Side-chain chemistry of a nanobody against a DUF309 protein

The target was a DUF309 domain-containing protein from Archaea, possibly a single domain of it: MAPLGMSDDELWRAALRHHNACDYHEAHELFEDLWLELGNRADKDIVQALAQADALAVHLETGNLRAAQRLMRQLPQLAAALPDAWRGAELRPLREWVGTVGATIPPQGDVPPAERRPPPSIGERSG

Its site was mostly helical. Acidic Glu26, Glu29, Glu32 and Asp33 lay toward one side and basic Arg70 and Arg73 toward the other, with a partly nonpolar surface including Trp35, Ala51, Ala55, Val58 and His59.

The first baseline, meaning the best design so far, was a 124-residue nanobody, numbered sequentially rather than by an antibody scheme: QVQLVESGGGLVQAGDSLRLACAASGIISQIKYMGWFRQAPGKEREYIARIRLKRGITYYADSVKGRYTISRDNAKNTAYLQMNSLKPEDTANYYCAAAPYFPFDGDEDDYDYWGQGTQVTVSS

Every structure and binding outcome here came from computation, not experiment.

Round 1. The binder's CDR3 received Tyr101→Lys and Asp109→Tyr. Tyr101 had rested against target Ala55 and His59, while Asp109 held Arg70 through its backbone and formed a salt bridge with Arg73. Predicted affinity decreased relative to the baseline. No reliable placement emerged, but burying a charge and removing an ion pair were both plausible costs.

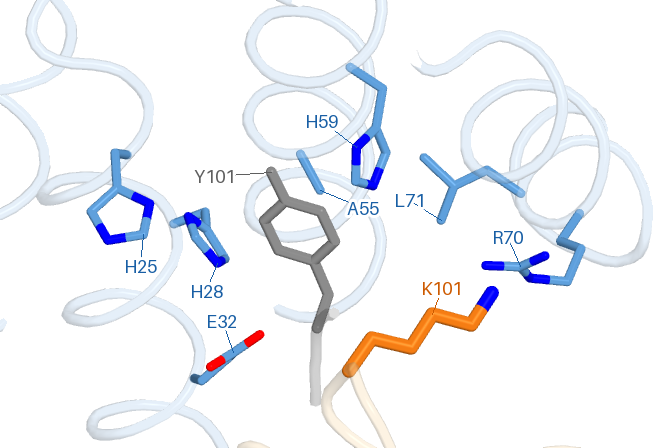
Tyr101→Lys near target Ala55 and His59, with the old side chain gray, the new one orange and target residues blue. The close-ups each come from a single predicted structure, whose polar contacts are dashed; a bond that most other predictions lack is treated as absent in the text.

Round 2. Arg55→Met, Tyr101→Phe and Asp112→Arg came together. Binder Arg55, in CDR2, had touched target Leu4 and paired with Glu26, Glu29 and Asp33; Tyr101 lay against Ala55 and His59, and Asp112 paired with Arg70. Modelled association was disfavored relative to the baseline. The pose was uncertain. Methionine cannot form salt bridges, and Arg112 may have repelled Arg70.

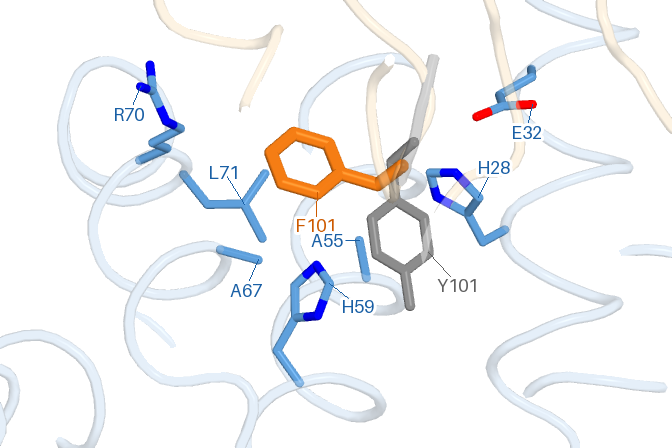
Tyr101→Phe, laid onto the earlier pose, near target Ala55, His59 and Leu71.

Round 3. The binder carried Phe104→Asp and Tyr111→Gln. Phe104 had nestled among target Trp35, Gln48, Ala51 and Gln52, whereas Tyr111 had no persistent partner. The predicted outcome against the baseline was a loss. Without a dependable pose, one could only suspect that a carboxylate suited this partly nonpolar patch poorly.

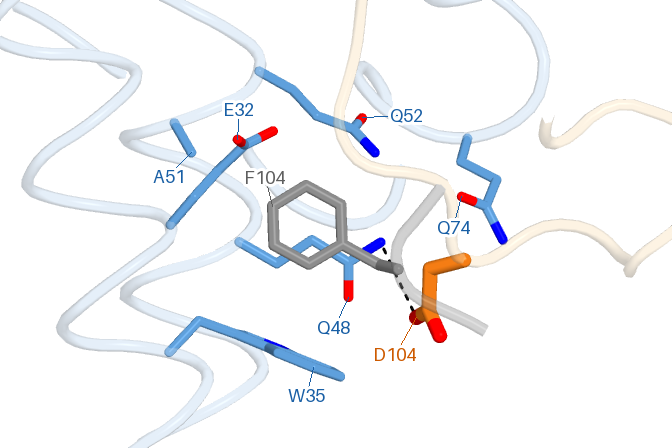
Phe104→Asp beside target Trp35, Gln48, Ala51 and Gln52.

Round 4. Tyr101→Gly and Phe104→Ile replaced the binder rings facing target Ala55 and His59 and the Trp35 patch, respectively. The computed change in binding was a decrease. The variant could not be placed with confidence; glycine may have left a gap and loosened CDR3.

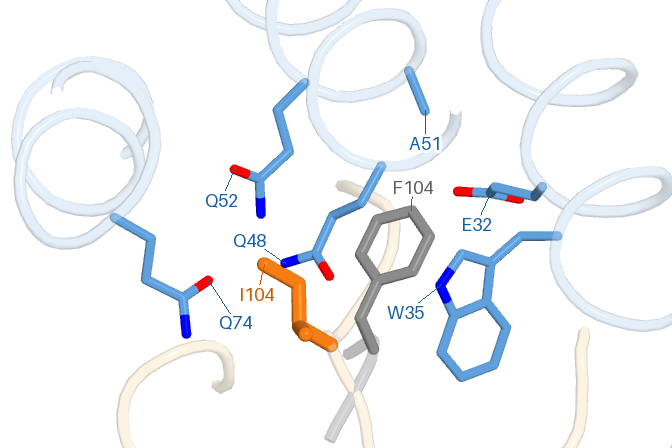
Phe104→Ile, laid onto the earlier pose, near target Trp35, Ala51 and Gln52.

Round 5. The binder took Phe102→Leu and Tyr111→Leu. Phe102 had lain against target Glu32, Trp35 and Leu36, with a backbone hydrogen bond to Glu32; Tyr111 made no lasting contact. Predicted affinity fell below the baseline's. No clear pose resulted, though leucine perhaps covered less of Trp35 than a flat ring had.

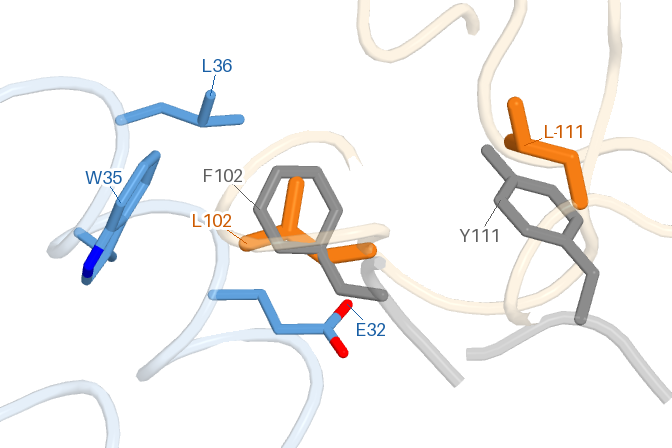
Phe102→Leu and Tyr111→Leu, with target Glu32, Trp35 and Leu36.

Round 6. Phe102→Val and Phe104→Leu exchanged both binder rings flanking target Trp35 for aliphatic groups. Association was predicted to be less favorable than the baseline's. The binding geometry remained unresolved, but greasiness without enough size may have been insufficient here.

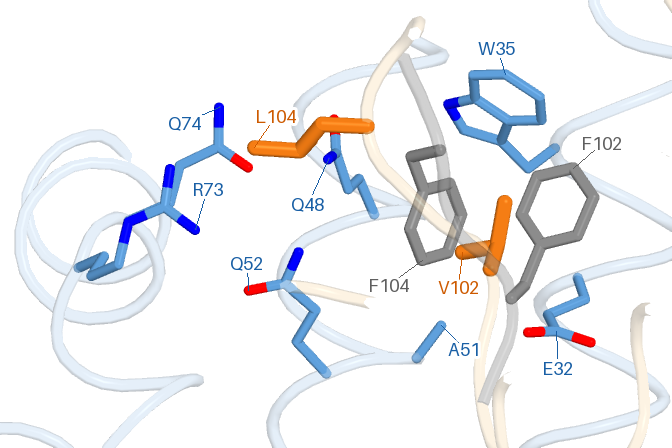
Phe102→Val and Phe104→Leu around target Glu32, Trp35 and Gln52.

Round 7. Phe104→Gln altered the binder's contact with the target's Trp35 patch, and Asp112→Glu lengthened the partner of Arg70. The modelled outcome was a loss against the baseline. With no trustworthy pose, reduced nonpolar contact could not be distinguished from a misplaced charge.

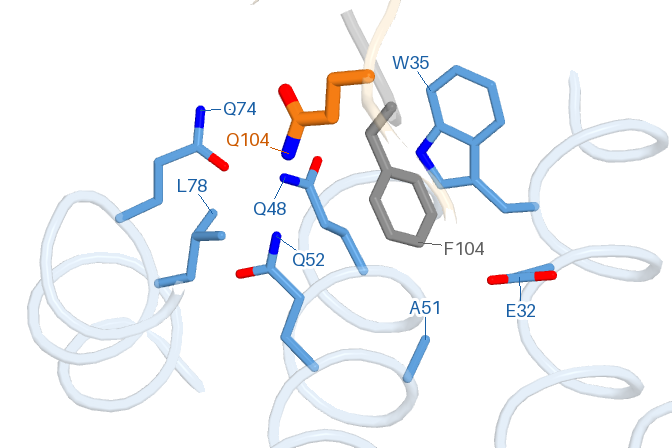
Phe104→Gln, laid onto the earlier pose, near target Trp35, Gln48 and Gln52.

Round 8. The mutations were Lys32→Asn, Tyr101→His and Phe104→Ser. Binder Lys32, in CDR1, had leaned on target His25, Tyr101 on Ala55 and His59, and Phe104 on the Trp35 patch. Binding was predicted to be about unchanged, and the baseline stayed. Asn32 hydrogen-bonded to His25, His101 met Leu71, Ser104 had no steady partner, and binder Lys54 lost its salt bridge to Glu29. The new contacts may have offset the losses; evidently Phe104 was not indispensable.

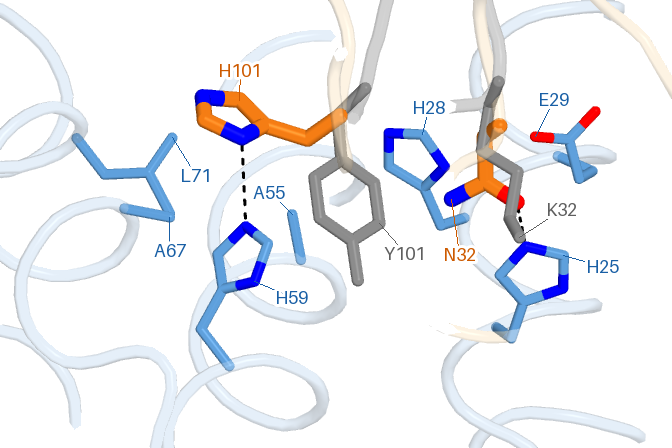
Tyr101→His and Lys32→Asn, with target His25, His59 and Leu71.

Round 9. Pro100→Asn and Phe102→Trp changed binder residues that had touched target His59 and the Glu32, Trp35 and Leu36 group, respectively. Predicted affinity roughly matched the baseline, which was retained. Asn100 only grazed Asn64 and Ala67, Trp102 brushed Gln52, and the bridge from Lys54 to Glu29 was lost. These sparse contacts did not explain the tie.

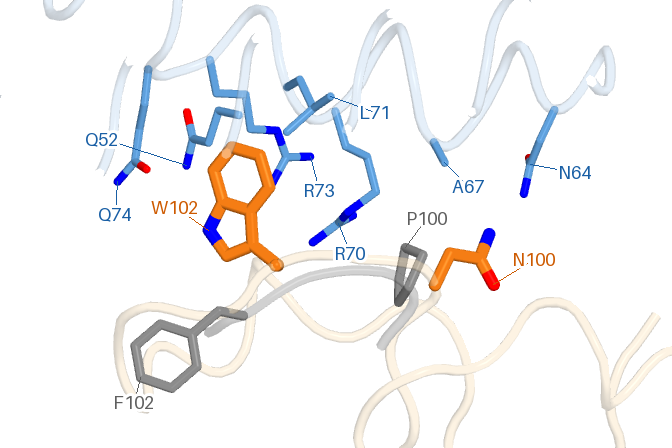
Phe102→Trp and Pro100→Asn, with the old binder laid onto the new pose, near target Gln52, Asn64 and Ala67.

Round 10. Lys54→Tyr, Asp109→His and Asp112→Ser removed binder charges. Lys54 had paired with target Glu26 and Glu29, Asp109 with Arg73, and Asp112 with Arg70. Computed association was disfavored relative to the baseline. No convincing pose was found, consistent with weakened charge pairing at both ends of the site.

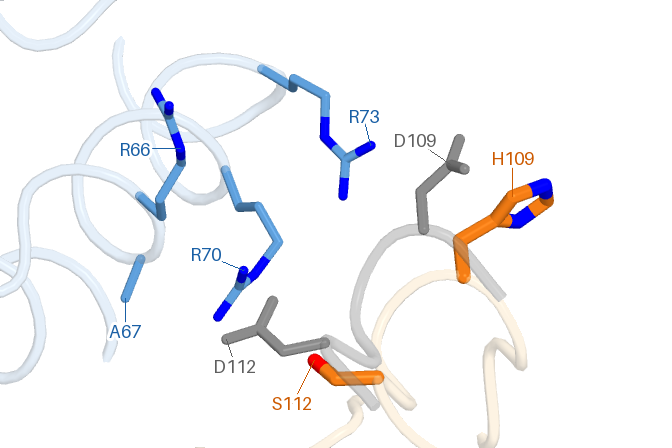
Asp112→Ser and Asp109→His facing target Arg70 and Arg73.

Round 11. CDR1 received Gln30→Phe and Lys32→Ser. Binder Gln30 had only skimmed target Asn64, and Lys32 had rested on His25. The predicted outcome was a gain, and this variant became the baseline. Phe30 lay against Asn64 and hydrogen-bonded to it through the backbone, while Ser32 scarcely reached His25. Binder Pro100 gained a backbone hydrogen bond to His59, although Lys54 lost its bridge to Glu29. The ring probably helped seat CDR1 against this target loop, but neither mutation was tested alone.

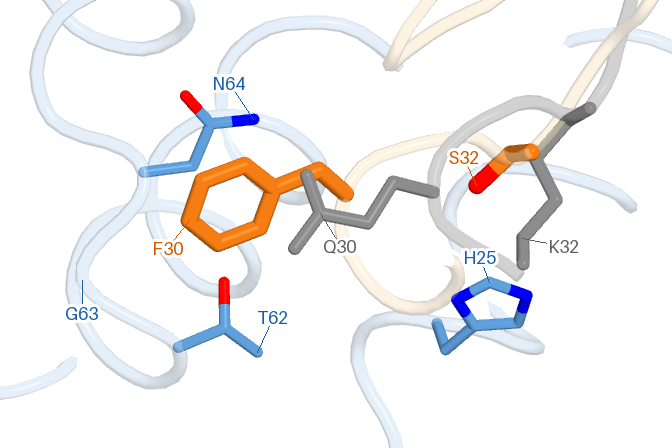
Gln30→Phe and Lys32→Ser near target His25, Gly63 and Asn64.

Round 12. The binder took Arg55→His and Tyr101→Ala. In this baseline, Arg55 paired with target Glu26, Glu29 and Asp33, and Tyr101 touched Leu71. Modelled binding decreased. The pose was indeterminate; shorter, mostly neutral histidine probably replaced arginine poorly, and alanine offered little contact surface.

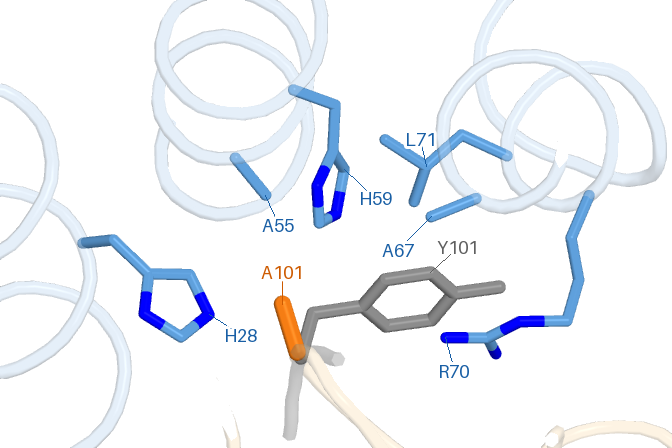
Tyr101→Ala near target Ala55, His59 and Leu71.

Round 13. Phe30→Tyr added a hydroxyl to the binder ring beside target Asn64, and Tyr59→Ser removed a CDR2 ring touching Leu36. Predicted affinity increased, and both mutations entered the baseline. Tyr30 kept the Asn64 contacts, lay against Gly63 and hydrogen-bonded to that residue's backbone. Ser59 had no stable contact. The extra polar anchor was the likelier source of the gain.

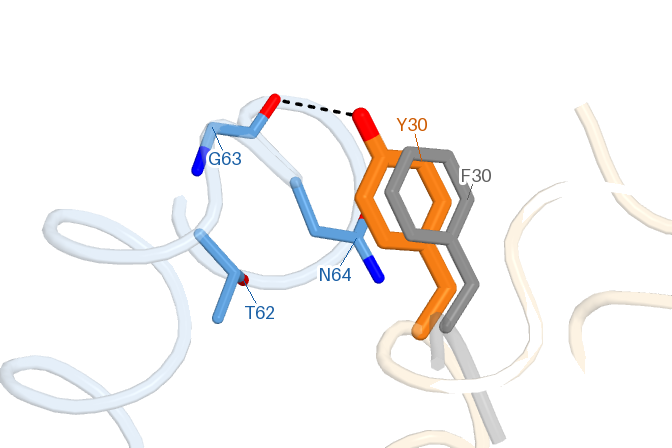
Phe30→Tyr beside target Thr62, Gly63 and Asn64.

Round 14. Tyr30→Ser came with Asp109→Glu. Binder Tyr30 had held target Gly63 and Asn64, while Asp109 now made only its backbone hydrogen bond to Arg70. Modelled association was strongly disfavored relative to the baseline. Glu109 kept that bond and paired with Arg73, and Tyr101 gained Val58 and His59. However, Ser30 lost hold of the target, Pro100 lost its hydrogen bond to His59 and contact with Ala67, and Lys54 left His25. Losing the CDR1 anchor seemingly outweighed the new salt bridge.

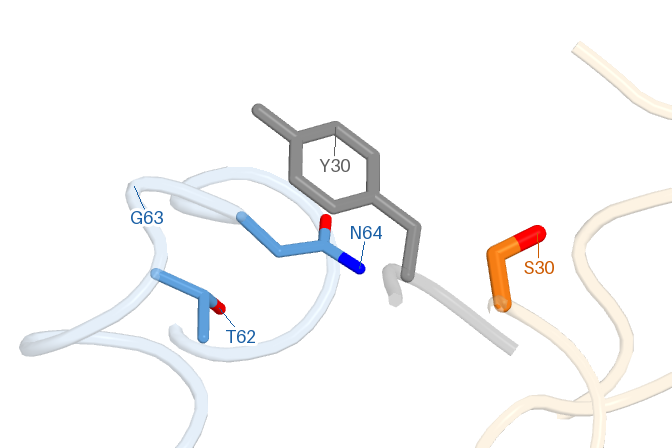
Tyr30→Ser near target Thr62, Gly63 and Asn64.

Round 15. The mutations were Arg55→Glu, Pro100→Phe and Phe104→Ala. Binder Arg55 had bridged the target's acidic cluster, Pro100 had contacted His59 and Ala67, and Phe104 had touched Trp35 and Gln48. The predicted outcome against the baseline was a large loss. No credible pose emerged. Glutamate facing other carboxylates was an obvious suspect, though either CDR3 change could have contributed.

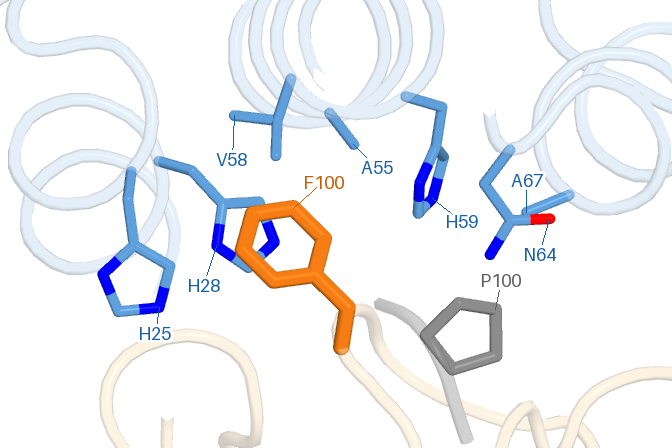
Pro100→Phe near target His59, Asn64 and Ala67.

Round 16. Tyr30→Gly removed the binder ring at target Gly63 and Asn64, and Asp105→Pro replaced a residue hydrogen-bonded to Gln74. Computed binding dropped sharply from the baseline. The placement was unreliable; glycine could not supply the ring's contacts, and proline may have distorted CDR3.

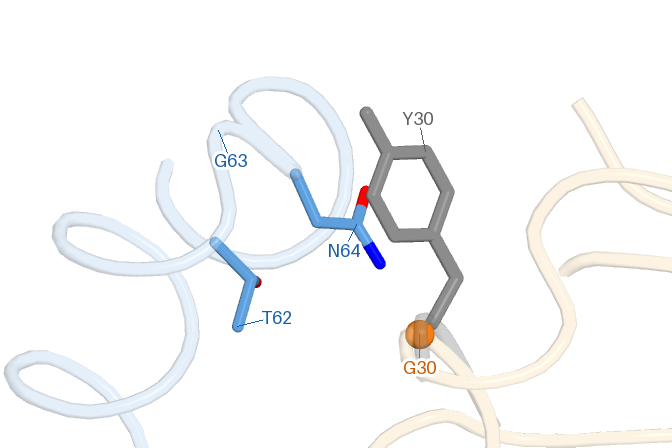
Tyr30→Gly, laid onto the earlier pose, near target Thr62, Gly63 and Asn64.

Round 17. Ser59→Tyr restored the original residue, alongside Tyr101→Val and Phe102→Trp. Binder Ser59 had lacked a partner, Tyr101 had touched target Leu71, and Phe102 had covered Glu32, Trp35 and Leu36. Predicted affinity rose greatly, and the variant became the baseline. The pose shifted. Val101 fitted among His28, Ala55, Val58 and His59, while Trp102 lay against Glu32, Trp35 and Ala51, with a backbone hydrogen bond to His28. Tyr59 merely brushed Leu36. Tyr30 left Gly63 and Asn64 for His25, Val58 and Thr62, and Ser32 hydrogen-bonded to Glu29. Compact valine may have let CDR3 settle more closely. Since Trp102 had brought no gain in round 9's combination, its value probably depended on its neighbors.

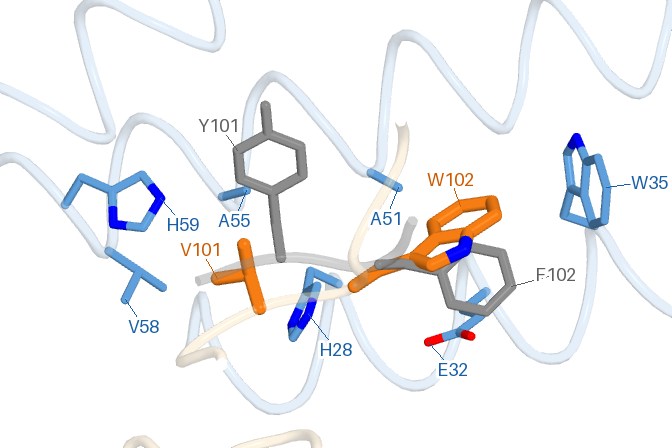
Phe102→Trp and Tyr101→Val among target His28, Trp35, Ala55, Val58 and His59.

Round 18. Tyr30→Arg was paired with Thr58→Ala. Binder Tyr30 had rested against target His25, Val58 and Thr62; binder Thr58 had no regular contact. Predicted association was far less favorable than the baseline's. Arg30 made only a backbone hydrogen bond to His25, and Ala58 remained unengaged. Ser32 gained a hydrogen bond to His25, while Phe104 lost contact with Ala55. Flexible, charged arginine probably could not replace the ring's packing.

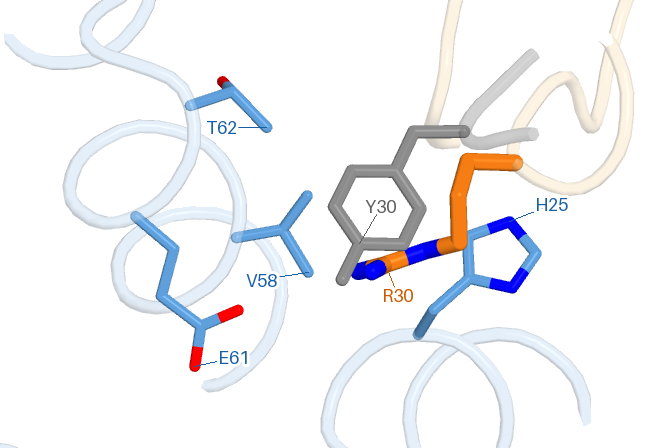
Tyr30→Arg near target His25, Val58 and Thr62.

The best design was that of round 17, which differed from the start by Gln30→Tyr, Lys32→Ser, Tyr101→Val and Phe102→Trp. It had a confidently modelled interface and far better predicted binding: QVQLVESGGGLVQAGDSLRLACAASGIISYISYMGWFRQAPGKEREYIARIRLKRGITYYADSVKGRYTISRDNAKNTAYLQMNSLKPEDTANYYCAAAPVWPFDGDEDDYDYWGQGTQVTVSS

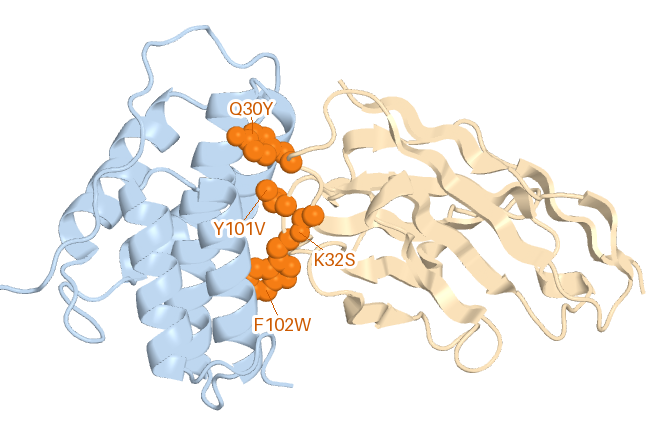
The final complex, with the target pale blue, the binder pale orange and side chains that differ from the start as orange spheres.

The predictions favored an aromatic residue at binder position 30, ultimately tyrosine against target His25, Val58 and Thr62, with small, polar Ser32 bonding to Glu29. In CDR3 they favored compact, nonpolar Val101 by Ala55 and Val58 together with broad Trp102 by Trp35. Pro100 remained against His59 and Phe104 against Ala51 and Leu71, though each was replaceable in one combination.

Around this core, the favored designs matched the target's charges. Binder Arg52, Lys54 and Arg55 faced the acidic cluster of Glu26, Glu29, Glu32 and Asp33, with Tyr33 also bonding to Glu32. Binder Asp109 and Asp112 faced Arg73 and Arg70, and Asp105 bonded to Gln74.

Because mutations always came in groups, the cautions remain inferences. The predictions argued against serine, glycine or arginine at 30, lysine or the smallest residues at 101, smaller aliphatic groups at 102, and neutralizing or reversing the charges at either end of the site.